The target was a Bordetella protein containing an NADP-binding domain of the kind found in 6-phosphogluconate dehydrogenase. The binding site spanned two loops, the strand between them and a neighbouring helix, a largely polar surface dotted with acidic side chains.

Target sequence: MDTISIIGLNDTGAHAARQLLACQPDCDITVYDRDPLRGEAFRGQATLAGSPAEALRESRLIVLALSDPHEIDRVLRRYSDGDVTVTLRGKQVLDLCPHAGDWGRQLAHAIRAAGADYRPSTARELPGLIAGAVSARSP

The binder was a 75-residue minibinder that met this surface with its second and third helices.

Starting sequence: VSYDFQNLPKESLADALEREFAGRSLTPREAIRARRAIRRQKRRLAGAGGDPELKASAARNIFYIRDAFLELLRQ

The two are predicted to dock like this:
Amino acid sequence: MDTISIIGLNDTGAHAARQLLACQPDCDITVYDRDPLRGEAFRGQATLAGSPAEALRESRLIVLALSDPHEIDRVLRRYSDGDVTVTLRGKQVLDLCPHAGDWGRQLAHAIRAAGADYRPSTARELPGLIAGAVSARSP
Amino acid sequence: VSYDFQNLPKESLADALEREFAGRSLTPREAIRARRAIRRQKRRLAGAGGDPELKASAARNIFYIRDAFLELLRQ
């Protein structure tokens, strides 16, 4: 059973969640946003996580859709461009709101140092990337 | 016998919803997903190991599925 967590339900994250629900009916979807009203649009269709830690725990494949650097750092328990202090070992992070410049490069490095594969992506690319990941996990 | 979904304990509610989902011969796509979702929440509840946050999360999601299921039946 393949499981995907979507952290952040801004316009980009919500669009990605709707696409995955339509295109990947066999995947279990978990969603999280700090505003619980955003998650309520997905009740009955996805698991609504109560915290970022729960969302990270639920899935190996993480879709990050957060445009605010402070919220990204909060989710990853990362302070002042420092190390990611949650373990991301074995996870894949698809970032739908990638940041340009040094901050973005440092984030990518910190995520990889925490044990994840990190990839900037767009919501349009997501079904193809997930279909490829599911195929690569088949025997 | 019809269940009063509002008054059942969380574990009994999950079983009642699963039984209702299993009794349908043809279901819309959302109903199929809701059936899978309730089974996932039952596993999460069983695996919570006394963790009150995980129990509360699974319980909330069971009620979310009930509400969505009731709305689906009205359409």

All the structures here were predicted by computer, and every outcome was calculated from the modelled interface rather than measured. Each step mutated the parent, meaning the best design up to that point, and was compared with it.

Step 1 made Ala34Val and Ala37Arg in the binder's second helix, where neither alanine had a consistent contact with the target. If both mutations were made, the prediction went, the binder would bind far better, and this variant became the parent. Val34 stayed out of contact, while Arg37 hydrogen-bonded to the backbone of the target's Gly44 and lay against Gln45. Nearby, binder Arg44 settled against target Thr47, and binder Leu54 against target Glu54. The arginine's long reach seemed the likelier explanation, although this step did not separate the two mutations.

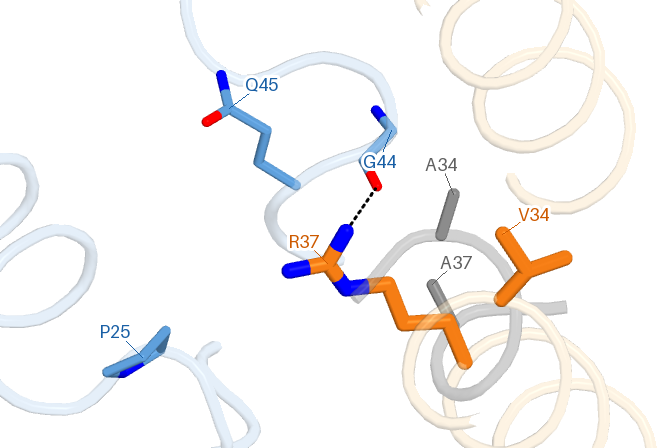
Ala37Arg and Ala34Val, with old side chains in gray, new ones in orange, and the target's Pro25, Gly44 and Gln45 in blue. Here and below, any dashes link polar atoms that lie close in one sampled model; some don't hold up in repeat predictions, and the text doesn't count them.

Step 2 paired Arg36Glu with Leu54Ile. Arg36, on the second helix, had rested on the target's Asp26, hydrogen-bonded to its backbone and formed a salt bridge with Asp28. Leu54, on the third, had leaned on the target's Glu54 and Arg57. For this pair, predicted binding was lower. Ile54 kept the leucine's partners, but Glu36 held none of the arginine's, and a new salt bridge from binder Asp51 to target Arg57 did not make up the difference. An acid facing two aspartates was plausibly the problem.

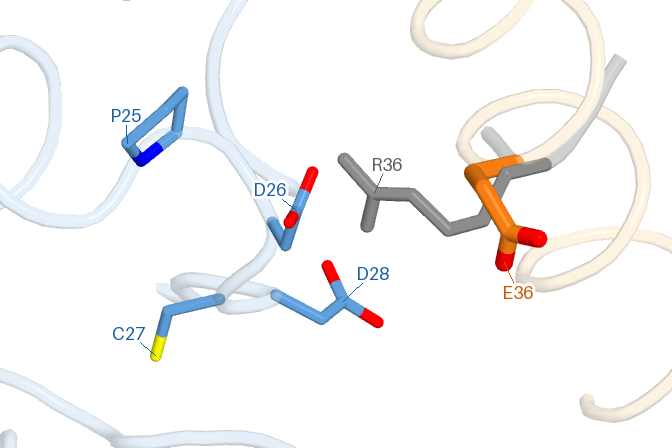
Arg36Glu beside the target's Pro25, Asp26, Cys27 and Asp28.

Step 3 tried Arg44Tyr and Leu54Glu. Arg44, on the second helix, had formed salt bridges with the target's Glu54 and Glu58 and pressed against Thr47 and Glu58, while Leu54 had touched the target's Glu54 and Arg57. Probably, going by the computation, these mutations left the binder binding far less tightly. The variant could not be placed reliably, so there were no new contacts to read. Removing a positive charge and adding a negative one may have made this acidic patch repel the binder.

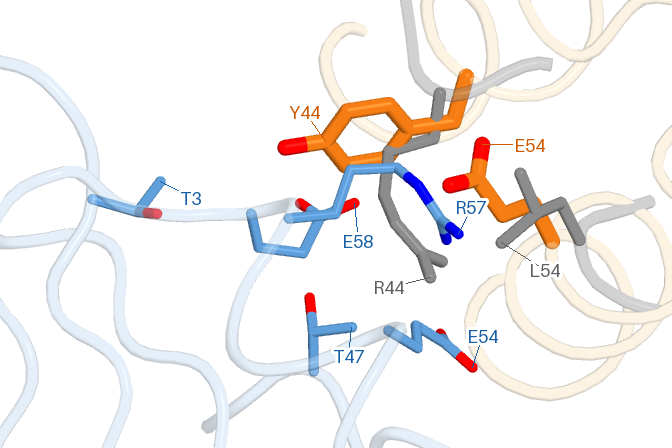
Arg44Tyr and Leu54Glu, laid onto the parent's pose, near the target's Thr47, Glu54, Arg57 and Glu58.

Step 4 combined Arg44Ile, at the arginine bridging those two glutamates, with Gln75Arg, at the binder's tail and clear of the target. The computed verdict was reduced binding. Ile44 still touched the target's Glu58, and Arg75 found no partner. Binder Arg36 and Arg40 gained contacts with target Asp28, and Arg40 also reached the backbone of target Met1. These apparently could not replace the two salt bridges that an uncharged isoleucine gave up.

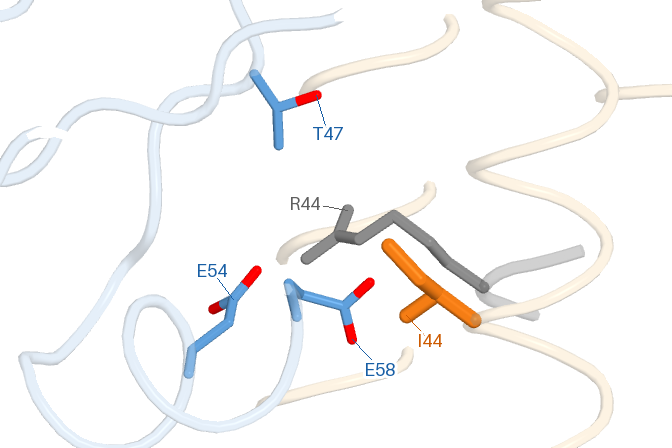
Arg44Ile with the target's Thr47, Glu54 and Glu58.

Step 5 changed the same bridging arginine with Arg44Lys and added Ala68Gly on the third helix, where the alanine had only grazed the target's Arg43 and Gly44. In this model, the pair appeared to leave the binder worse at binding. Lys44 kept both salt bridges but lost the arginine's packing, and Gly68 made no lasting contact. Binder Arg40 shifted its salt bridge from target Glu58 to Asp28, and binder Leu54 left target Arg57. Charge alone may not have been enough at position 44, though glycine could also have loosened its helix.

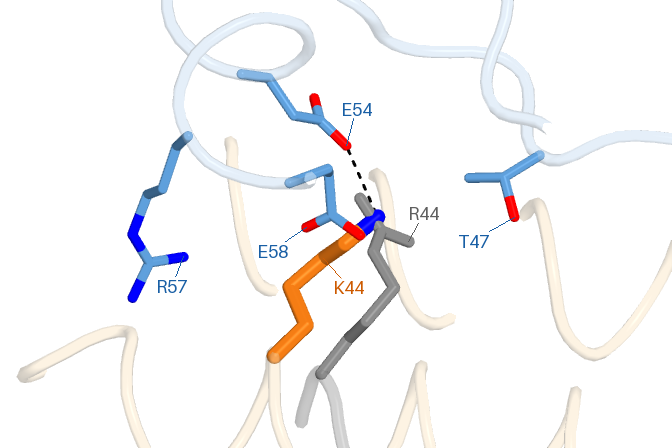
Arg44Lys among the target's Thr47, Glu54, Arg57 and Glu58.

Step 6 made Ala68Tyr alone, replacing the small side chain that brushed the target's Arg43 and Gly44. The predicted binding call was a gain, and the mutation was carried forward. Tyr68 lay against the target's Gly44 and Gln45. Glycine has no side chain to cover its backbone, so this loop likely offered a good surface for a broad, flat ring.

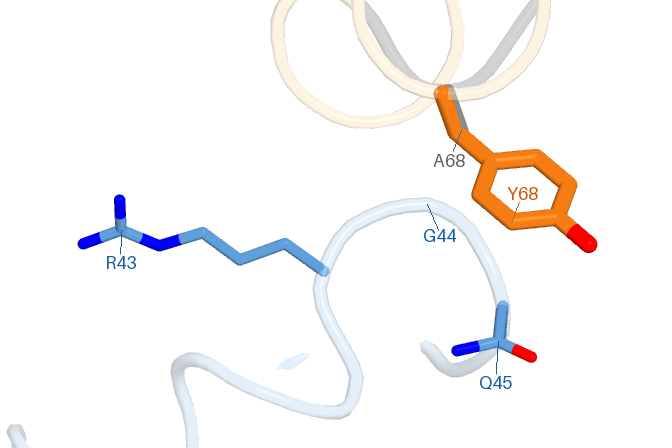
Ala68Tyr next to the target's Arg43, Gly44 and Gln45.

Step 7 was Ser57Tyr, at a third-helix serine that had hydrogen-bonded to the target's Glu54. If this mutation was made, the binder was expected to bind far worse. No dependable arrangement of the two proteins emerged. A reasonable inference was that the ring was too large for the serine's space and could not preserve its hydrogen bond.

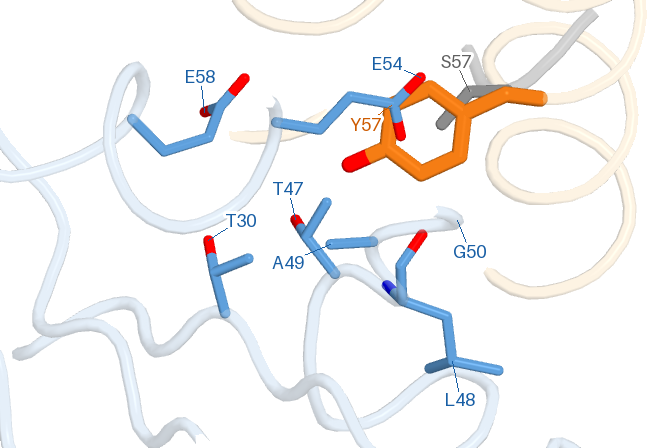
Ser57Tyr with target residues including Thr47, Leu48, Gly50 and Glu54.

Step 8 tried Tyr68Gln, exchanging the ring that covered the target's Gly44 and Gln45 for a flexible amide. For this mutation, modelled binding was far lower. Gln68 still met the target's Gly44 but no longer Gln45. That fitted a preference for a broad side chain here, though one lost contact hardly explained so large a drop.

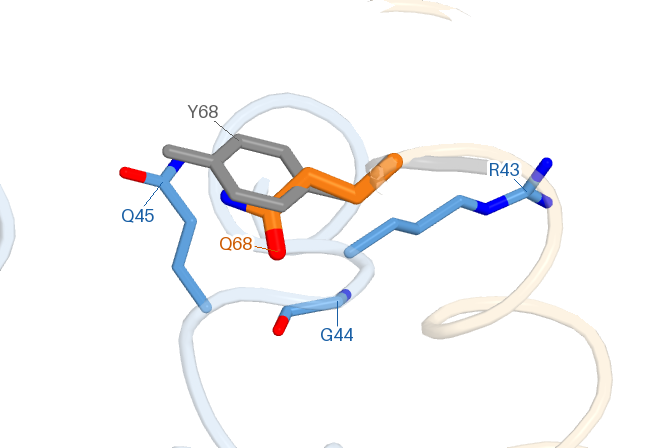
Tyr68Gln alongside the target's Arg43, Gly44 and Gln45.

Step 9 joined Ile65Glu to Tyr68Leu. Ile65 had lightly touched the target's Gly44, one helical turn from the tyrosine resting on the same loop. The prediction was that the pair probably left the binder binding much less tightly. Its position on the target was too uncertain to assign contacts. A charge placed against the loop's backbone, the loss of the ring, or both could have been responsible.

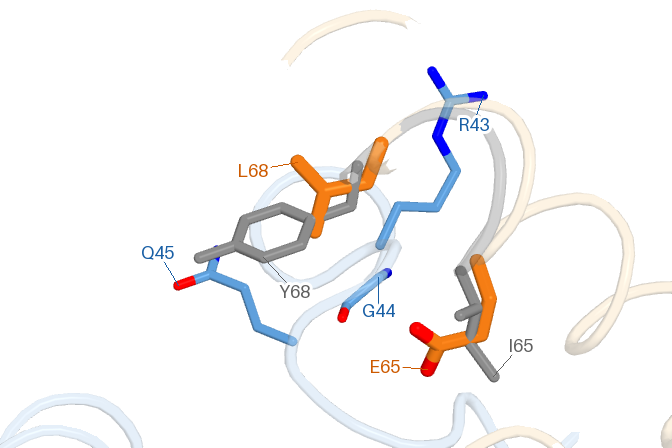
Tyr68Leu and Ile65Glu near the target's Arg43, Gly44 and Gln45.

Step 10 made Ser12Glu and Arg33Leu. Ser12, on the first helix, had no regular partner on the target, while Arg33, on the second, had rested on the target's Pro25. The modelled verdict was improved binding, and both mutations passed into the parent. Neither new residue kept up a contact with the target, so the interface did not explain the gain or show which mutation mattered.

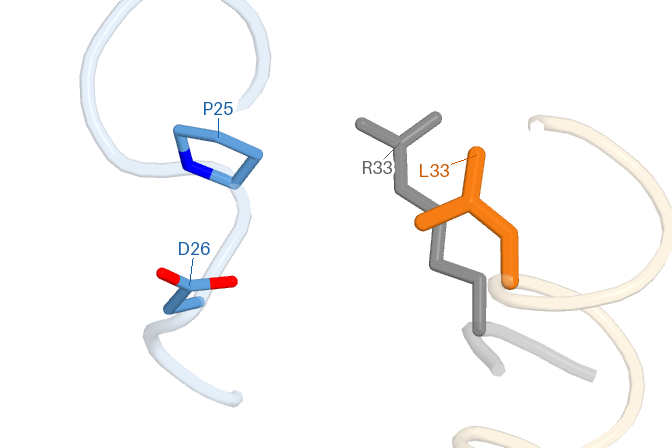
Arg33Leu with the target's Pro25 and Asp26.

Step 11 brought together Arg36Asn and Arg44Ala. In this parent, Arg36 had touched the target's Met1, hydrogen-bonded to the backbone of Pro25 and paired with Asp26, while Arg44 still held the target's Thr47, Glu54 and Glu58. In the model, the binder appeared worse at binding with these mutations. Asn36 only skimmed target Asp26, and Ala44 reached nothing. Binder Arg40 gained a salt bridge to target Asp28 but lost hydrogen bonds to Thr47 and the backbone of Ile29. The short, neutral replacements presumably lacked the reach and charge for these acidic patches.

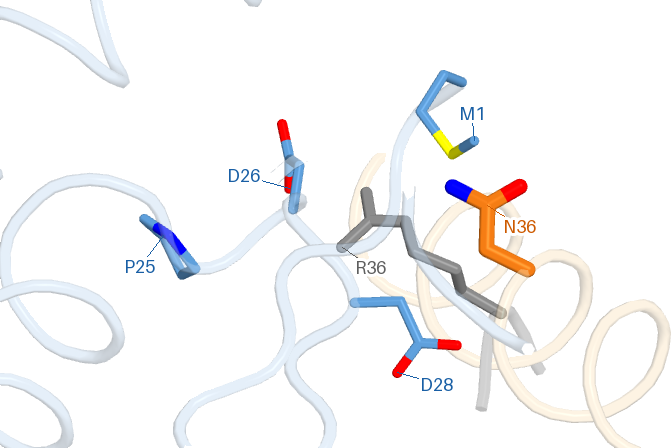
Arg36Asn beside the target's Met1, Pro25, Asp26 and Asp28.

Step 12 was Asp67Glu, lengthening a third-helix acid that had no persistent contact with the target. The computed binding call was essentially no change, and the parent kept its aspartate. Glu67 did not engage the target either, consistent with a mild substitution that preserved the charge.

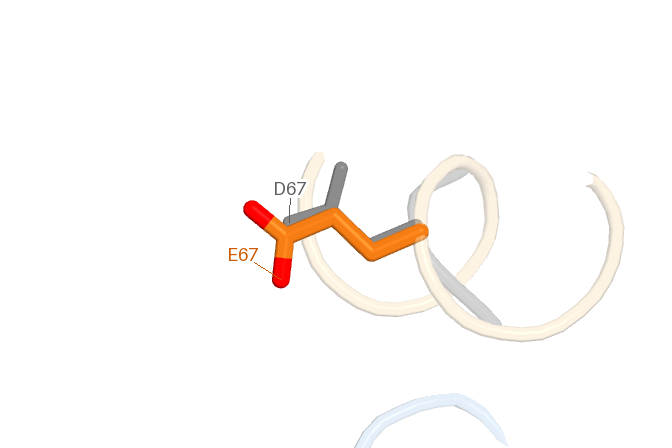
Asp67Glu, with no target residue close enough to be drawn.

Step 13 made Val34Ala, restoring the starting residue where the valine had stayed clear of the target. If the alanine was put back, the binder was predicted to bind better, and this variant became the parent. Ala34 also made no contact, so the reason may have lain within the binder, since alanine suits a helix better than the branched valine does. The result also pointed to Arg37 as the useful half of step 1.

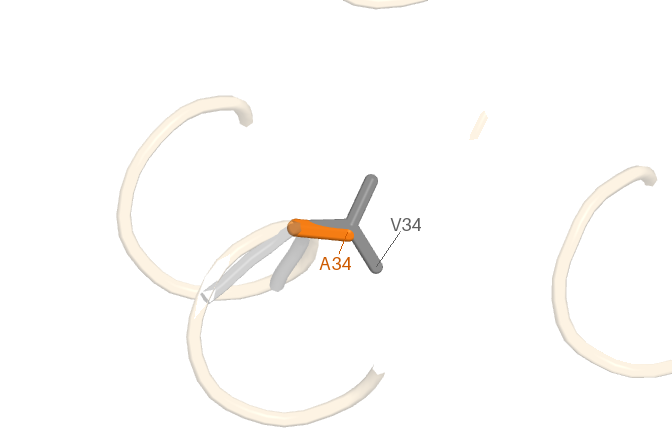
Val34Ala, with no target residue within drawing range.

Step 14 paired Ile65Glu with Tyr68Thr. Ile65 now sat against the target's Gly44, and Tyr68 against Gly44 and Gln45. For these mutations, predicted binding was far lower. Both new side chains merely brushed target Gly44, and binder Arg44 and Leu54 each lost some packing. A few contacts appeared elsewhere, including a salt bridge from binder Asp67 to target Arg43, but they seemed a poor trade for close coverage of the loop.

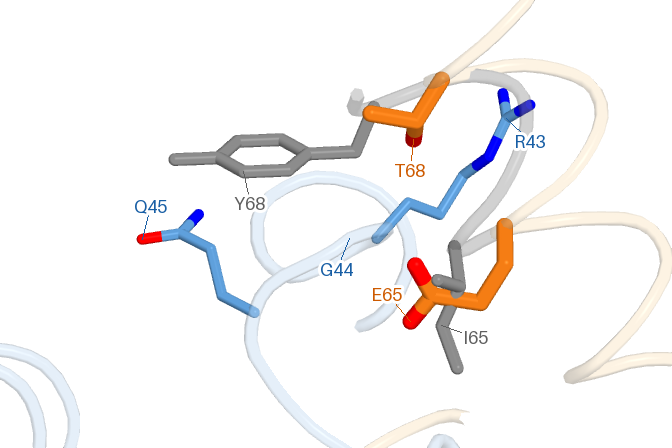
Tyr68Thr and Ile65Glu by the target's Arg43, Gly44 and Gln45.

Step 15 tried Asn61Val on the third helix. The asparagine had nestled against the target's Thr47 and hydrogen-bonded to the backbone of Leu48. As modelled, the mutation probably left the binder binding far less tightly. The complex could not be predicted with confidence. Valine's side chain cannot form a hydrogen bond, so it may have left a target backbone group covered but without a partner.

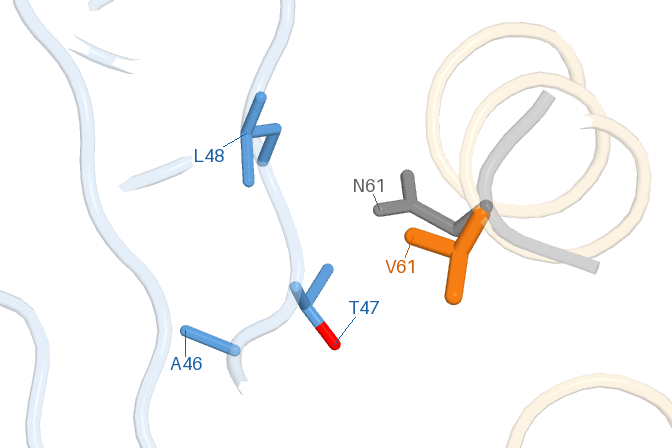
Asn61Val, laid onto the parent's pose, with the target's Ala46, Thr47 and Leu48.

Step 16 was Gln41Asn, which took one carbon out of a second-helix side chain that had hydrogen-bonded to the target's Thr47. The predicted verdict was greatly reduced binding. Asn41 still bonded to the same threonine, so the contacts did not account for the loss. Perhaps the shorter side chain could reach it only with poorer geometry.

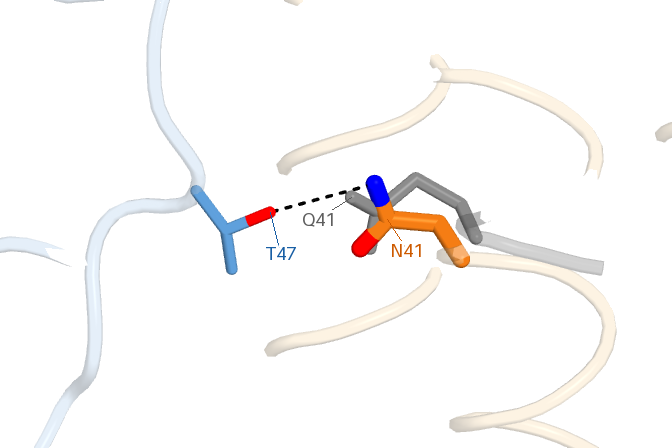
Gln41Asn and the target's Thr47.

Step 17 combined Gln41Phe with Arg44Lys. Both old residues had touched the target's Thr47, and the arginine had also bridged Glu54 and Glu58. In this model, the pair appeared to leave the binder far worse at binding. No trustworthy placement on the target was found. Phenylalanine added bulk and could not supply the glutamine's hydrogen bond, while lysine may again have packed less well, but their effects could not be separated.

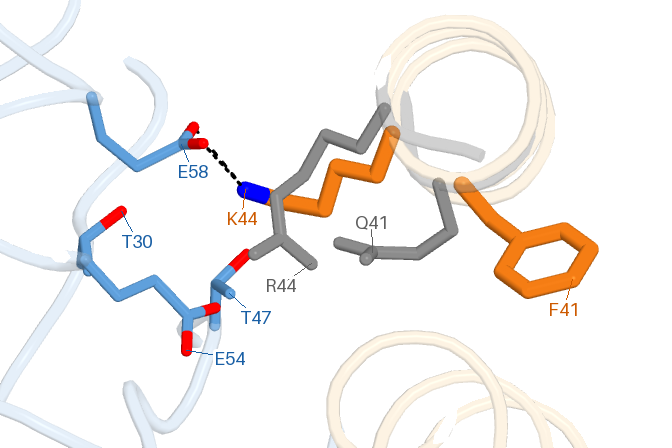
Arg44Lys and Gln41Phe with the target's Thr30, Thr47, Glu54 and Glu58.

The best design in the series was the one from step 13. It differed from the start by Ser12Glu, Arg33Leu, Ala37Arg and Ala68Tyr, and it was predicted to bind far better, with a confidently modelled interface.

Final sequence: VSYDFQNLPKEELADALEREFAGRSLTPREAILARRRIRRQKRRLAGAGGDPELKASAARNIFYIRDYFLELLRQ

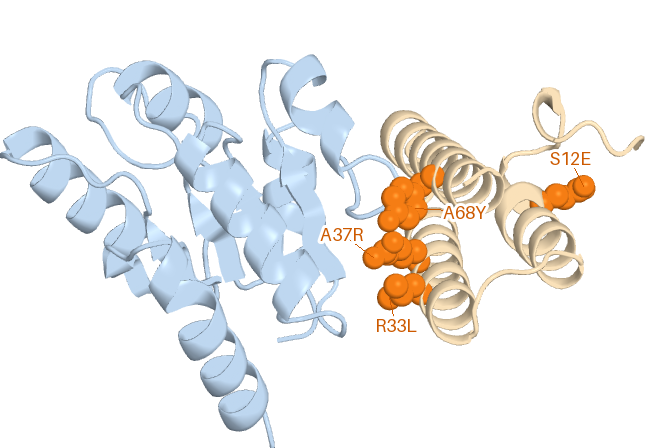
The whole final complex, with the target in pale blue, the binder in pale orange and the side chains that differ from the start as orange spheres.

On the binder's second helix, the predictions favored long, positively charged side chains. Arg36 paired with the target's Asp28, Arg40 with Glu58, and Arg44 with both Glu54 and Glu58, while Arg37 reached the backbone of target Gly44. Binder Arg40 and Gln41 both hydrogen-bonded to target Thr47, and position 41 did best with the full length of glutamine.

On the third helix, they favored small polar residues where hydrogen bonds formed, with Ser57 meeting target Glu54 and Asn61 meeting the backbone of target Leu48. Larger, more hydrophobic residues flanked these. Leu54 lay on the target's helix, and Tyr64, Ile65 and Tyr68 covered the target loop from Arg43 to Leu48, with tyrosine the best residue tried at position 68. The predictions argued against bulk at binder position 57, a nonpolar residue at 61 and giving up the ring at 68. On the less certain evidence of paired mutations, they also favored keeping arginine at 44, even over lysine, and avoiding acids at binder positions 36, 54 and 65.